Designing a minibinder against bacterial MsrA

A cysteine, set in a loop just ahead of a tryptophan, marks this site on the bacterial peptide methionine sulfoxide reductase MsrA. The binder is a 90-residue protein with three helices. Every structure and every effect on binding described here is a computer prediction, and none has been measured.

Target sequence: MNKEDDVESYEFATPEAIEEALKTGKLSQTVFGTGCFWGPDSNFGGTPGVVQTRVGYAGASTLDPSYRNIKGHAEVVRVIYDKDQISYRELLGGFESWFVHVRKQGQYRQILFVFDQEQKQVTEELIQAIGKDKSPEVIEAGQQNGYFWPAEDYHQKHRLRRNKQLVSLAEVDFGPRWDEHLYFTKLNSTDRKGFSLSNWLKKLSPQMQKAYRIG

Starting binder: MEGAEDAIDELIFIIEYEDERGEEPGVDDFQEGVDYLEDAIENFREDLEEFKEENEGDEEAEEDIRDFEDFLRDATRNLREFQRLLRRLQ

Predicted complex (target, then binder):
Amino acid sequence: MNKEDDVESYEFATPEAIEEALKTGKLSQTVFGTGCFWGPDSNFGGTPGVVQTRVGYAGASTLDPSYRNIKGHAEVVRVIYDKDQISYRELLGGFESWFVHVRKQGQYRQILFVFDQEQKQVTEELIQAIGKDKSPEVIEAGQQNGYFWPAEDYHQKHRLRRNKQLVSLAEVDFGPRWDEHLYFTKLNSTDRKGFSLSNWLKKLSPQMQKAYRIG
Amino acid sequence: MEGAEDAIDELIFIIEYEDERGEEPGVDDFQEGVDYLEDAIENFREDLEEFKEENEGDEEAEEDIRDFEDFLRDATRNLREFQRLLRRLQ
């Protein structure tokens, strides 16, 4: 019997099961920021060995951040994964290219949280390889600035939420909290091909068009 | 490419969120989003140049390169429009 089947078969379908698995070390977690958190949420959500993703805010000591008042935090994704299916090194390798162009300031900065000694060791190897000046901010979980604040529900699974048919199916299958149960949905958002900024601006309300001085 | 797409989507989301709620434009958040988009586009441009060097003569890669270059032009045009909008708020 394959352990991948156990992950995909509802073993970790509830918050309580995940909490227990984290407590016992059956699952591991990491938190990282690479810029806007929508893409990584979707990409890691579909990665074999990843059990759950959540987007949120982290990296500052301030309390109660929100999208409209981020209070110095970065946009981050919390990834819960099964070490038996994907190692931290393999998971980190999925975003190594992001460290070529590290942003050091603001809500879109690159930031990497370490939760255990393995993650700390792998991260130290990365820093030695790319140089400290080009490395992301690294935070040890448990420090004052190491708390993860979940983002608003409308940010969770943003790319999935843009597909109304899949959302409708998910709501039928999982009820009003459907996004807490979606471990299997791949990226399904429509790209921006054919997008016209000038046409889009004309669809804004008259008040917003006036604020931007659009004819 | 994915970074620049998300940056554009973030700016669109910010404006639509404010518009739907009848709120005034948040200049600081918009400025930071525009700066992020600018960085993402420059990063994509550098990555595209590396990709082109690594894949000279590959017919399949040439189609991808054309698509990437089209995206880069469109994203750059959008950046300039967002920068213009930002100046109008200031």

Each mutant is built from, and compared with, the working design, meaning the best one so far.

1. E32->D + L89->M. Binder E32, in helix 2, lies against target G106, Q107 and Y108 and hydrogen-bonds to the Q107 backbone. Binder L89, in helix 3, rests on target Y212. Is this mutant predicted to bind more tightly than the working design? Result: No, less tightly. D32 only grazes the target and M89 finds no lasting partner. Aspartate is probably too short to keep the hydrogen bond, but either substitution could be responsible.

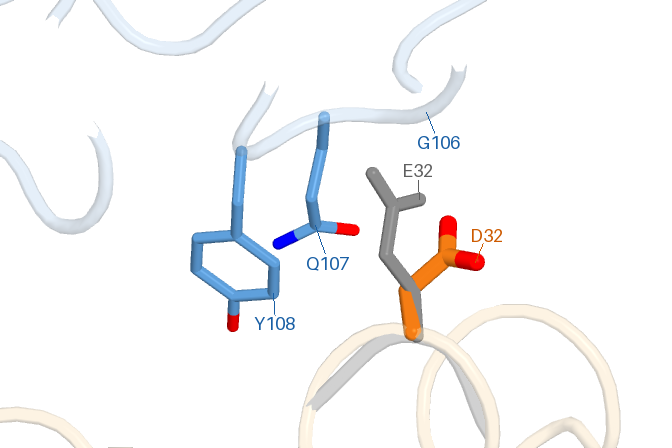
E32->D near target G106, Q107 and Y108, with the old binder overlaid on the new pose, the old side chain gray, the new one orange and target residues blue. In every panel, a dashed line is a polar contact in that particular model; the text follows the consensus of the predictions, so the two can differ.

2. Y36->M + E46->Q + L85->I. In helix 2, binder Y36 covers target G35, C36 and Y108 and hydrogen-bonds to the C36 backbone, while E46 skims target H101. Binder L85, in helix 3, meets target L201, Y212 and I214. Is predicted binding worse or better? Result: Much worse. The mutant cannot be placed reliably on the target. Losing the tyrosine's ring and hydroxyl is a plausible cause, though it is not tested alone.

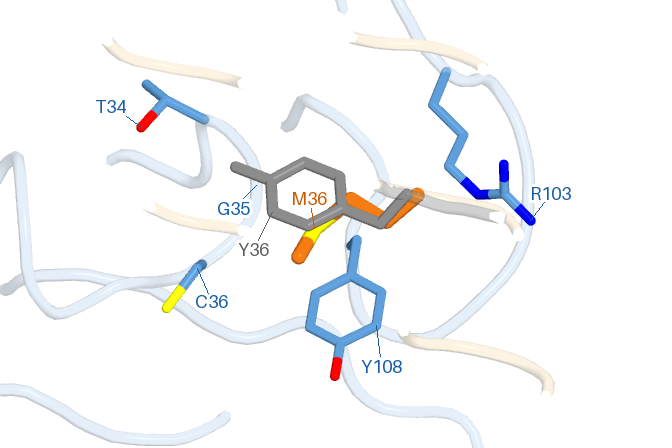
Y36->M beside target G35, C36, R103 and Y108.

3. I14->M. Binder I14, in helix 1, leans on target Y67. Is the mutant expected to be a stronger binder than the working design? Result: Yes, stronger. M14 only brushes target Y67 and Y108, and binder L85 loses touch with target I214, so the contacts do not explain the gain. Unbranched methionine may simply suit the helix better. I14->M joins the working design.

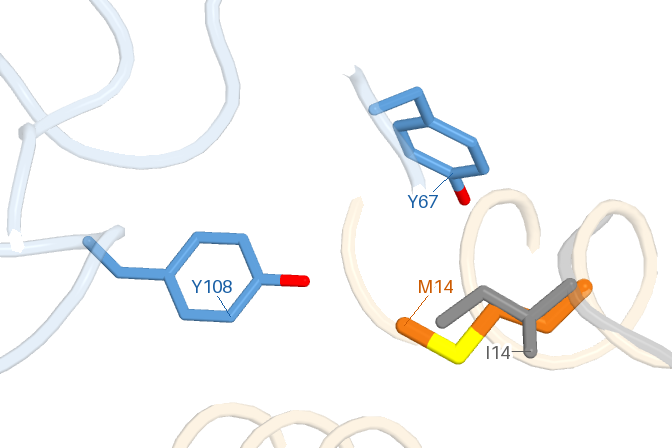
I14->M near target Y67 and Y108.

4. G26->P. Binder G26, in the loop after helix 1, makes glancing contact with target R68. Could proline give a tighter modelled hold? Result: No, a far looser hold. P26 touches R68 just as lightly, but binder F13 loses target H155, and binder I15 loses target L204 and Y212. Proline's rigid backbone probably strains the loop and disturbs the neighboring helix.

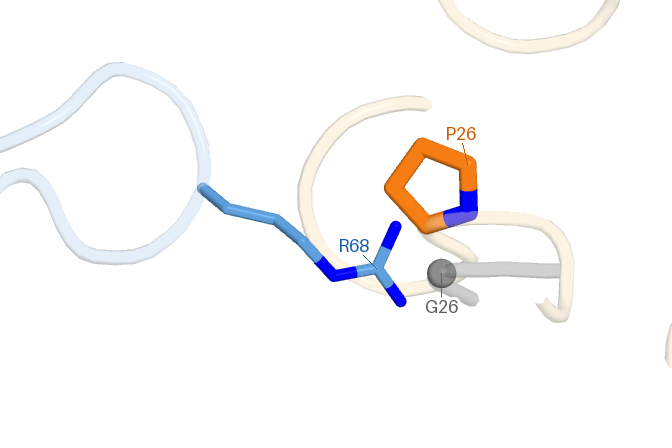
G26->P near target R68.

5. I12->T + E18->I + D47->Y. In helix 1, binder I12 sits against target F195 and W200, while E18 pairs with target R68, touches M208 and hydrogen-bonds to Y212. Binder D47, in helix 2, hydrogen-bonds to target H101. True or false: this mutant is predicted to outperform the working design. Result: False, it would underperform badly. No dependable binding arrangement emerges. Isoleucine cannot supply the polar bonds of E18, and tyrosine may crowd H101, but the effects cannot be separated.

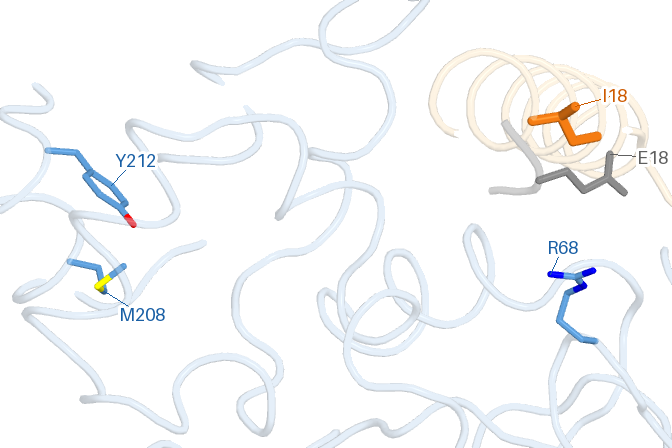
E18->I among target R68, M208 and Y212.

6. E10->Y. Binder E10, in helix 1, contacts target W38 and hydrogen-bonds to Y67 and Y108, but lies near the like charge of target E75. Does the mutant bind more tightly in the prediction? Result: No, less tightly. Y10 hydrogen-bonds to target E75 and presses against C36, W38, Y67 and H155. The binder shifts, however, so its D9 loses a salt bridge to target R192 and its I12 leaves target F195 and W200. The ring seems to fit only by displacing the helix.

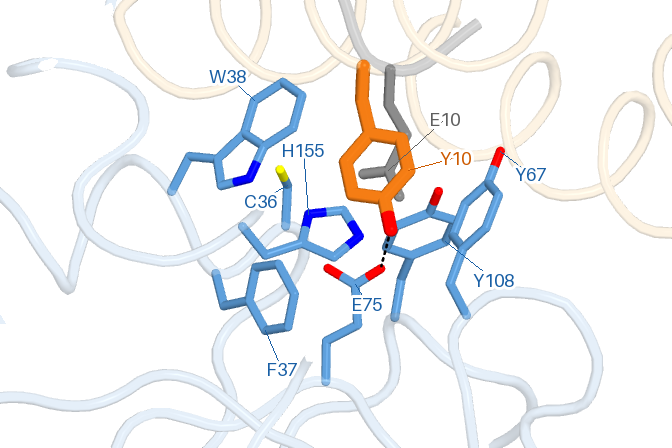
E10->Y among target C36, W38, Y67, E75, Y108 and H155.

7. D29->L + D39->E. Both binder residues are in helix 2, where D29 forms a salt bridge with target R68 and D39 forms one with target R103. Is computed binding worse or better? Result: Better. L29 trades its salt bridge for nonpolar contact with target Y67, while the longer E39 keeps its bridge and also lies along R103. Binder M14 settles against target Y67, and the backbone of binder E24 hydrogen-bonds to target R68. Closer packing may explain the gain, though neither substitution can be credited alone. Both are carried forward.

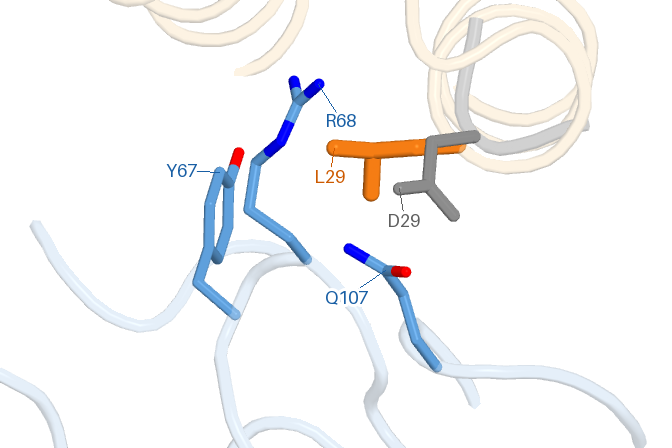
D29->L near target Y67, R68 and Q107.

8. E5->D + L29->A + R88->Y. Binder E5, in helix 1, hydrogen-bonds to target S189, and binder L29 rests on target Y67. Binder R88, in helix 3, lies along target R213 and hydrogen-bonds to its backbone. Is this a stronger predicted binder than the working design? Result: No, far weaker. D5 turns to pair with target R192, A29 no longer reaches the target, and Y88 touches R213 without the hydrogen bonds. The new salt bridge apparently cannot offset the combined losses.

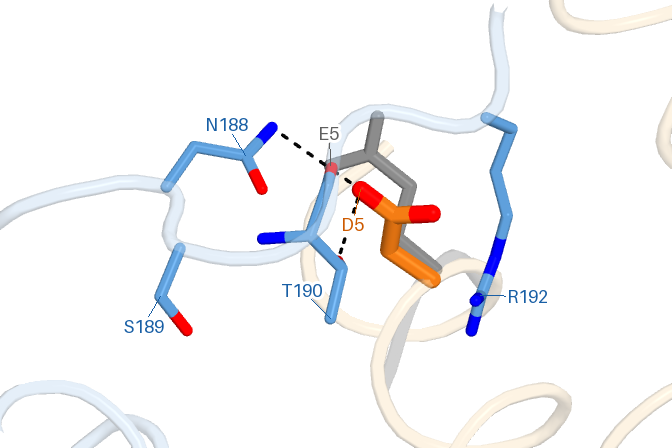
E5->D beside target N188, S189, T190 and R192.

9. E10->R + I12->Q + A40->T. Binder E10 hydrogen-bonds to target Y67 and Y108 close to the acidic E75, and binder I12 contacts target R192, F195 and W200. Binder A40, in helix 2, has no regular target partner. Could these substitutions tighten the predicted hold? Result: No, the hold stays similar. R10 forms a salt bridge with target E75, Q12 hydrogen-bonds to R192 while still touching F195 and W200, and T40 stays clear. Binder D9 loses its bonds to target T190 and R192, so gains and losses may cancel. The working design is unchanged.

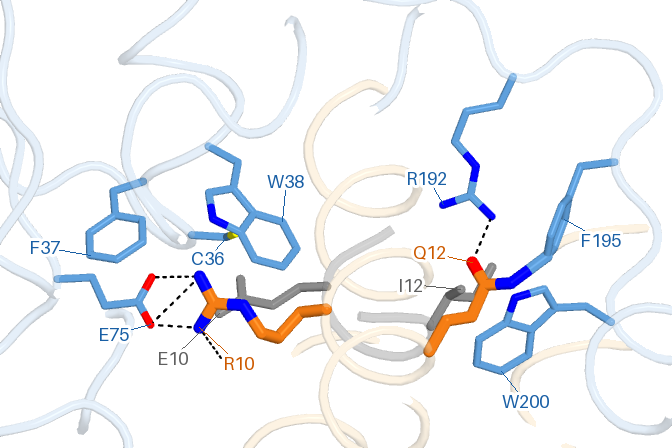
E10->R and I12->Q with target W38, E75, R192, F195 and W200.

10. D9->K + N78->T. Binder D9, in helix 1, touches target W38, hydrogen-bonds to T190 and pairs with R192. Binder N78, in helix 3, meets target L197. True or false: this mutant would be expected to beat the working design. Result: False, it would fall far behind. Its position on the target becomes uncertain. Lysine facing R192 would turn attraction into repulsion, a likely cause, although N78->T may contribute.

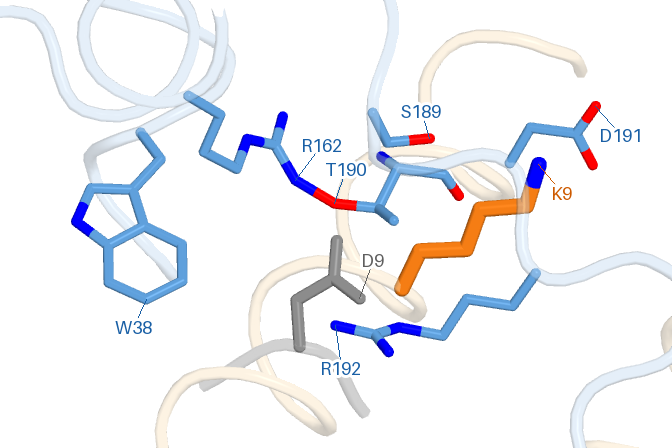
D9->K overlaid on the working design's pose, near target W38, T190, D191 and R192.

11. G3->E + E10->R + A40->T. Binder G3, early in helix 1, and A40 make no lasting target contact, while binder E10 sits by target W38, Y67, Y108 and E75. Is this mutant modelled to bind more tightly? Result: Yes, more tightly. E3 forms a salt bridge with target R103, which T40 just grazes. R10 pairs with target E75 while keeping contact with W38 and a hydrogen bond to Y108. Better charge matching is the likely reason. Mutant 9 shares two of these substitutions and only ties, so adding E3 or retaining I12 may matter. All three enter the working design.

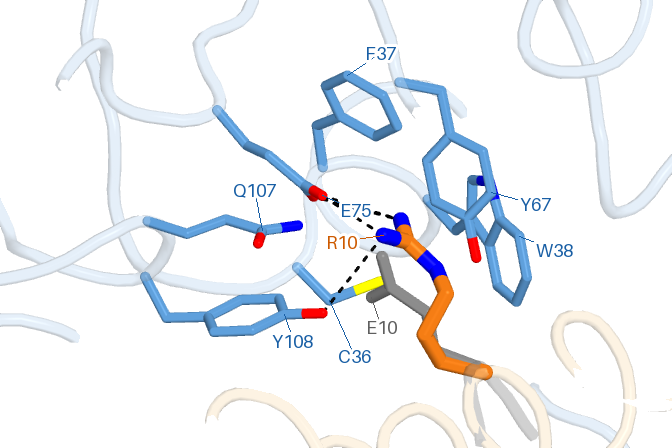
E10->R among target W38, Y67, E75 and Y108.

12. D6->A + Y36->E. Binder D6, in helix 1, touches target C36, hydrogen-bonds to the G39 backbone and pairs with R159. Binder Y36 lies against target G35, C36, R103 and Y108. Is binding expected to be worse or better? Result: Much worse. The prediction yields no trustworthy complex. Both residues that meet the target's cysteine are replaced, which probably removes a central anchor. The outcome echoes mutant 2, but again Y36 does not change alone.

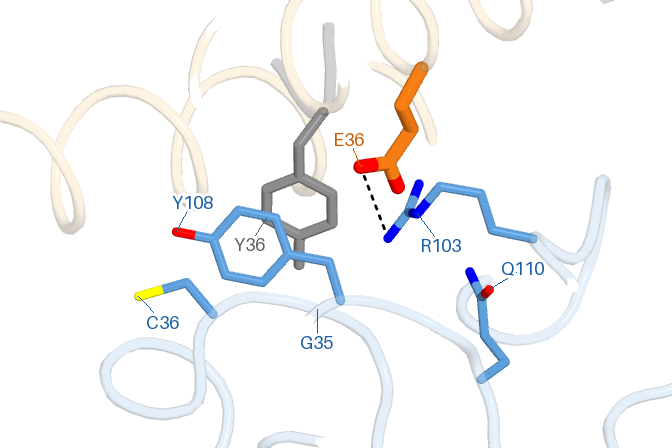
Y36->E beside target G35, C36, R103 and Y108.

13. R10->D. Binder R10 touches target W38, pairs with E75 and hydrogen-bonds to Y108. Is the aspartate mutant a stronger computed binder? Result: No, far weaker. D10 hydrogen-bonds to target Y67 and Y108 but puts a negative charge back beside E75, and binder E2 and E5 lose target S189. This single substitution supports the inference that position 10 benefits from a long, positive side chain.

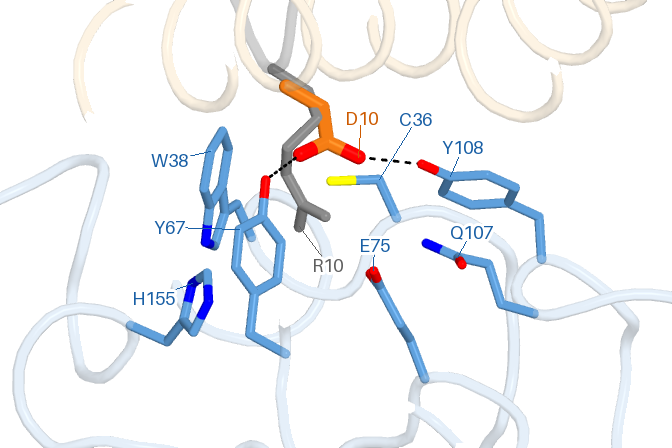
R10->D among target W38, Y67, E75 and Y108.

14. I8->V + L89->H. Binder I8, in helix 1, brushes target R192, and binder L89 rests on target Y212. Could this pair give a tighter predicted hold? Result: No, a looser hold. Neither new residue keeps a target contact, and the binder shifts, bringing its E32 against target G106, Q107 and Y108 but drawing E2 and E5 off target S189. As in mutant 1, losing leucine's fit against Y212 may be part of the cost.

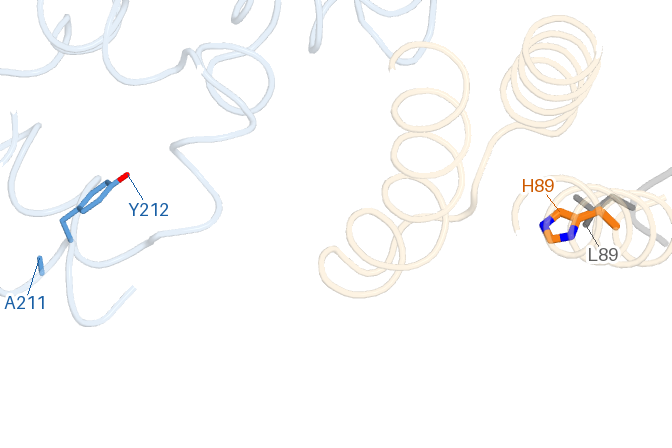
L89->H near target A211 and Y212.

15. I12->D. Binder I12 nestles against target R192, F195 and W200. True or false: the mutant is predicted to outperform the working design. Result: False, the two would roughly tie. D12 makes no sustained contact and the binder shifts, with its M14 meeting target Y67 and its E32 meeting target Q107. These contacts may compensate, suggesting that position 12 matters less than its aromatic neighbors imply. The working design keeps I12.

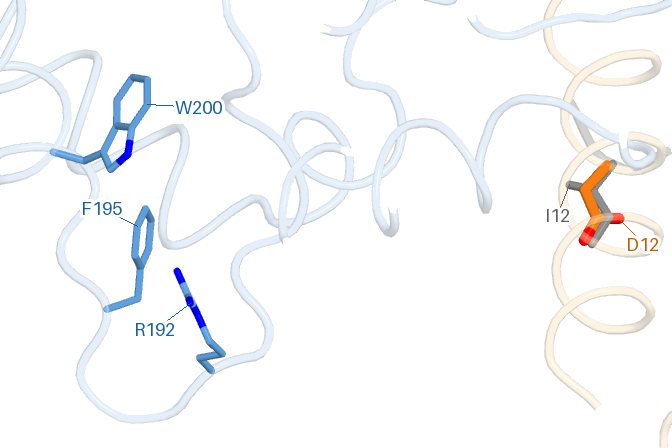
I12->D near target R192, F195 and W200.

The best design overall is mutant 11, which carries G3->E + E10->R + I14->M + D29->L + D39->E + A40->T. It has a confidently modelled interface and is predicted to bind far better than the starting binder.

Final binder: MEEAEDAIDRLIFMIEYEDERGEEPGVDLFQEGVDYLEETIENFREDLEEFKEENEGDEEAEEDIRDFEDFLRDATRNLREFQRLLRRLQ

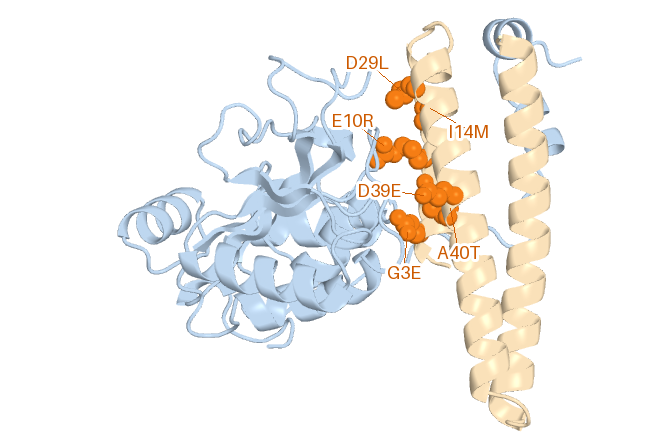
The whole final complex, with the target pale blue, the binder pale orange and side chains that differ from the start as orange spheres.

What does this target want from a binder? The predictions favor charges matched to their neighbors. The clearest case is arginine at binder position 10, facing target E75. The best design also sets acidic binder residues against target arginines: E3 and E39 at R103, E2 and D6 at R159, D9 at R192, and E18 and E23 at R68. Most of these pairs are not tested singly.

The predictions also favor keeping binder D6 and Y36 at target C36, leucine at binder positions 29, 85 and 89 against target Y67, L201 and Y212, and methionine at position 14. Of these, only M14 is isolated. Binder F13 and I15 supply nonpolar contact with the target's aromatic residues but are never varied, while position 12 appears to tolerate polar side chains. The things to avoid are aspartate or tyrosine at position 10, proline at loop position 26 and, less certainly, a positive charge at position 9.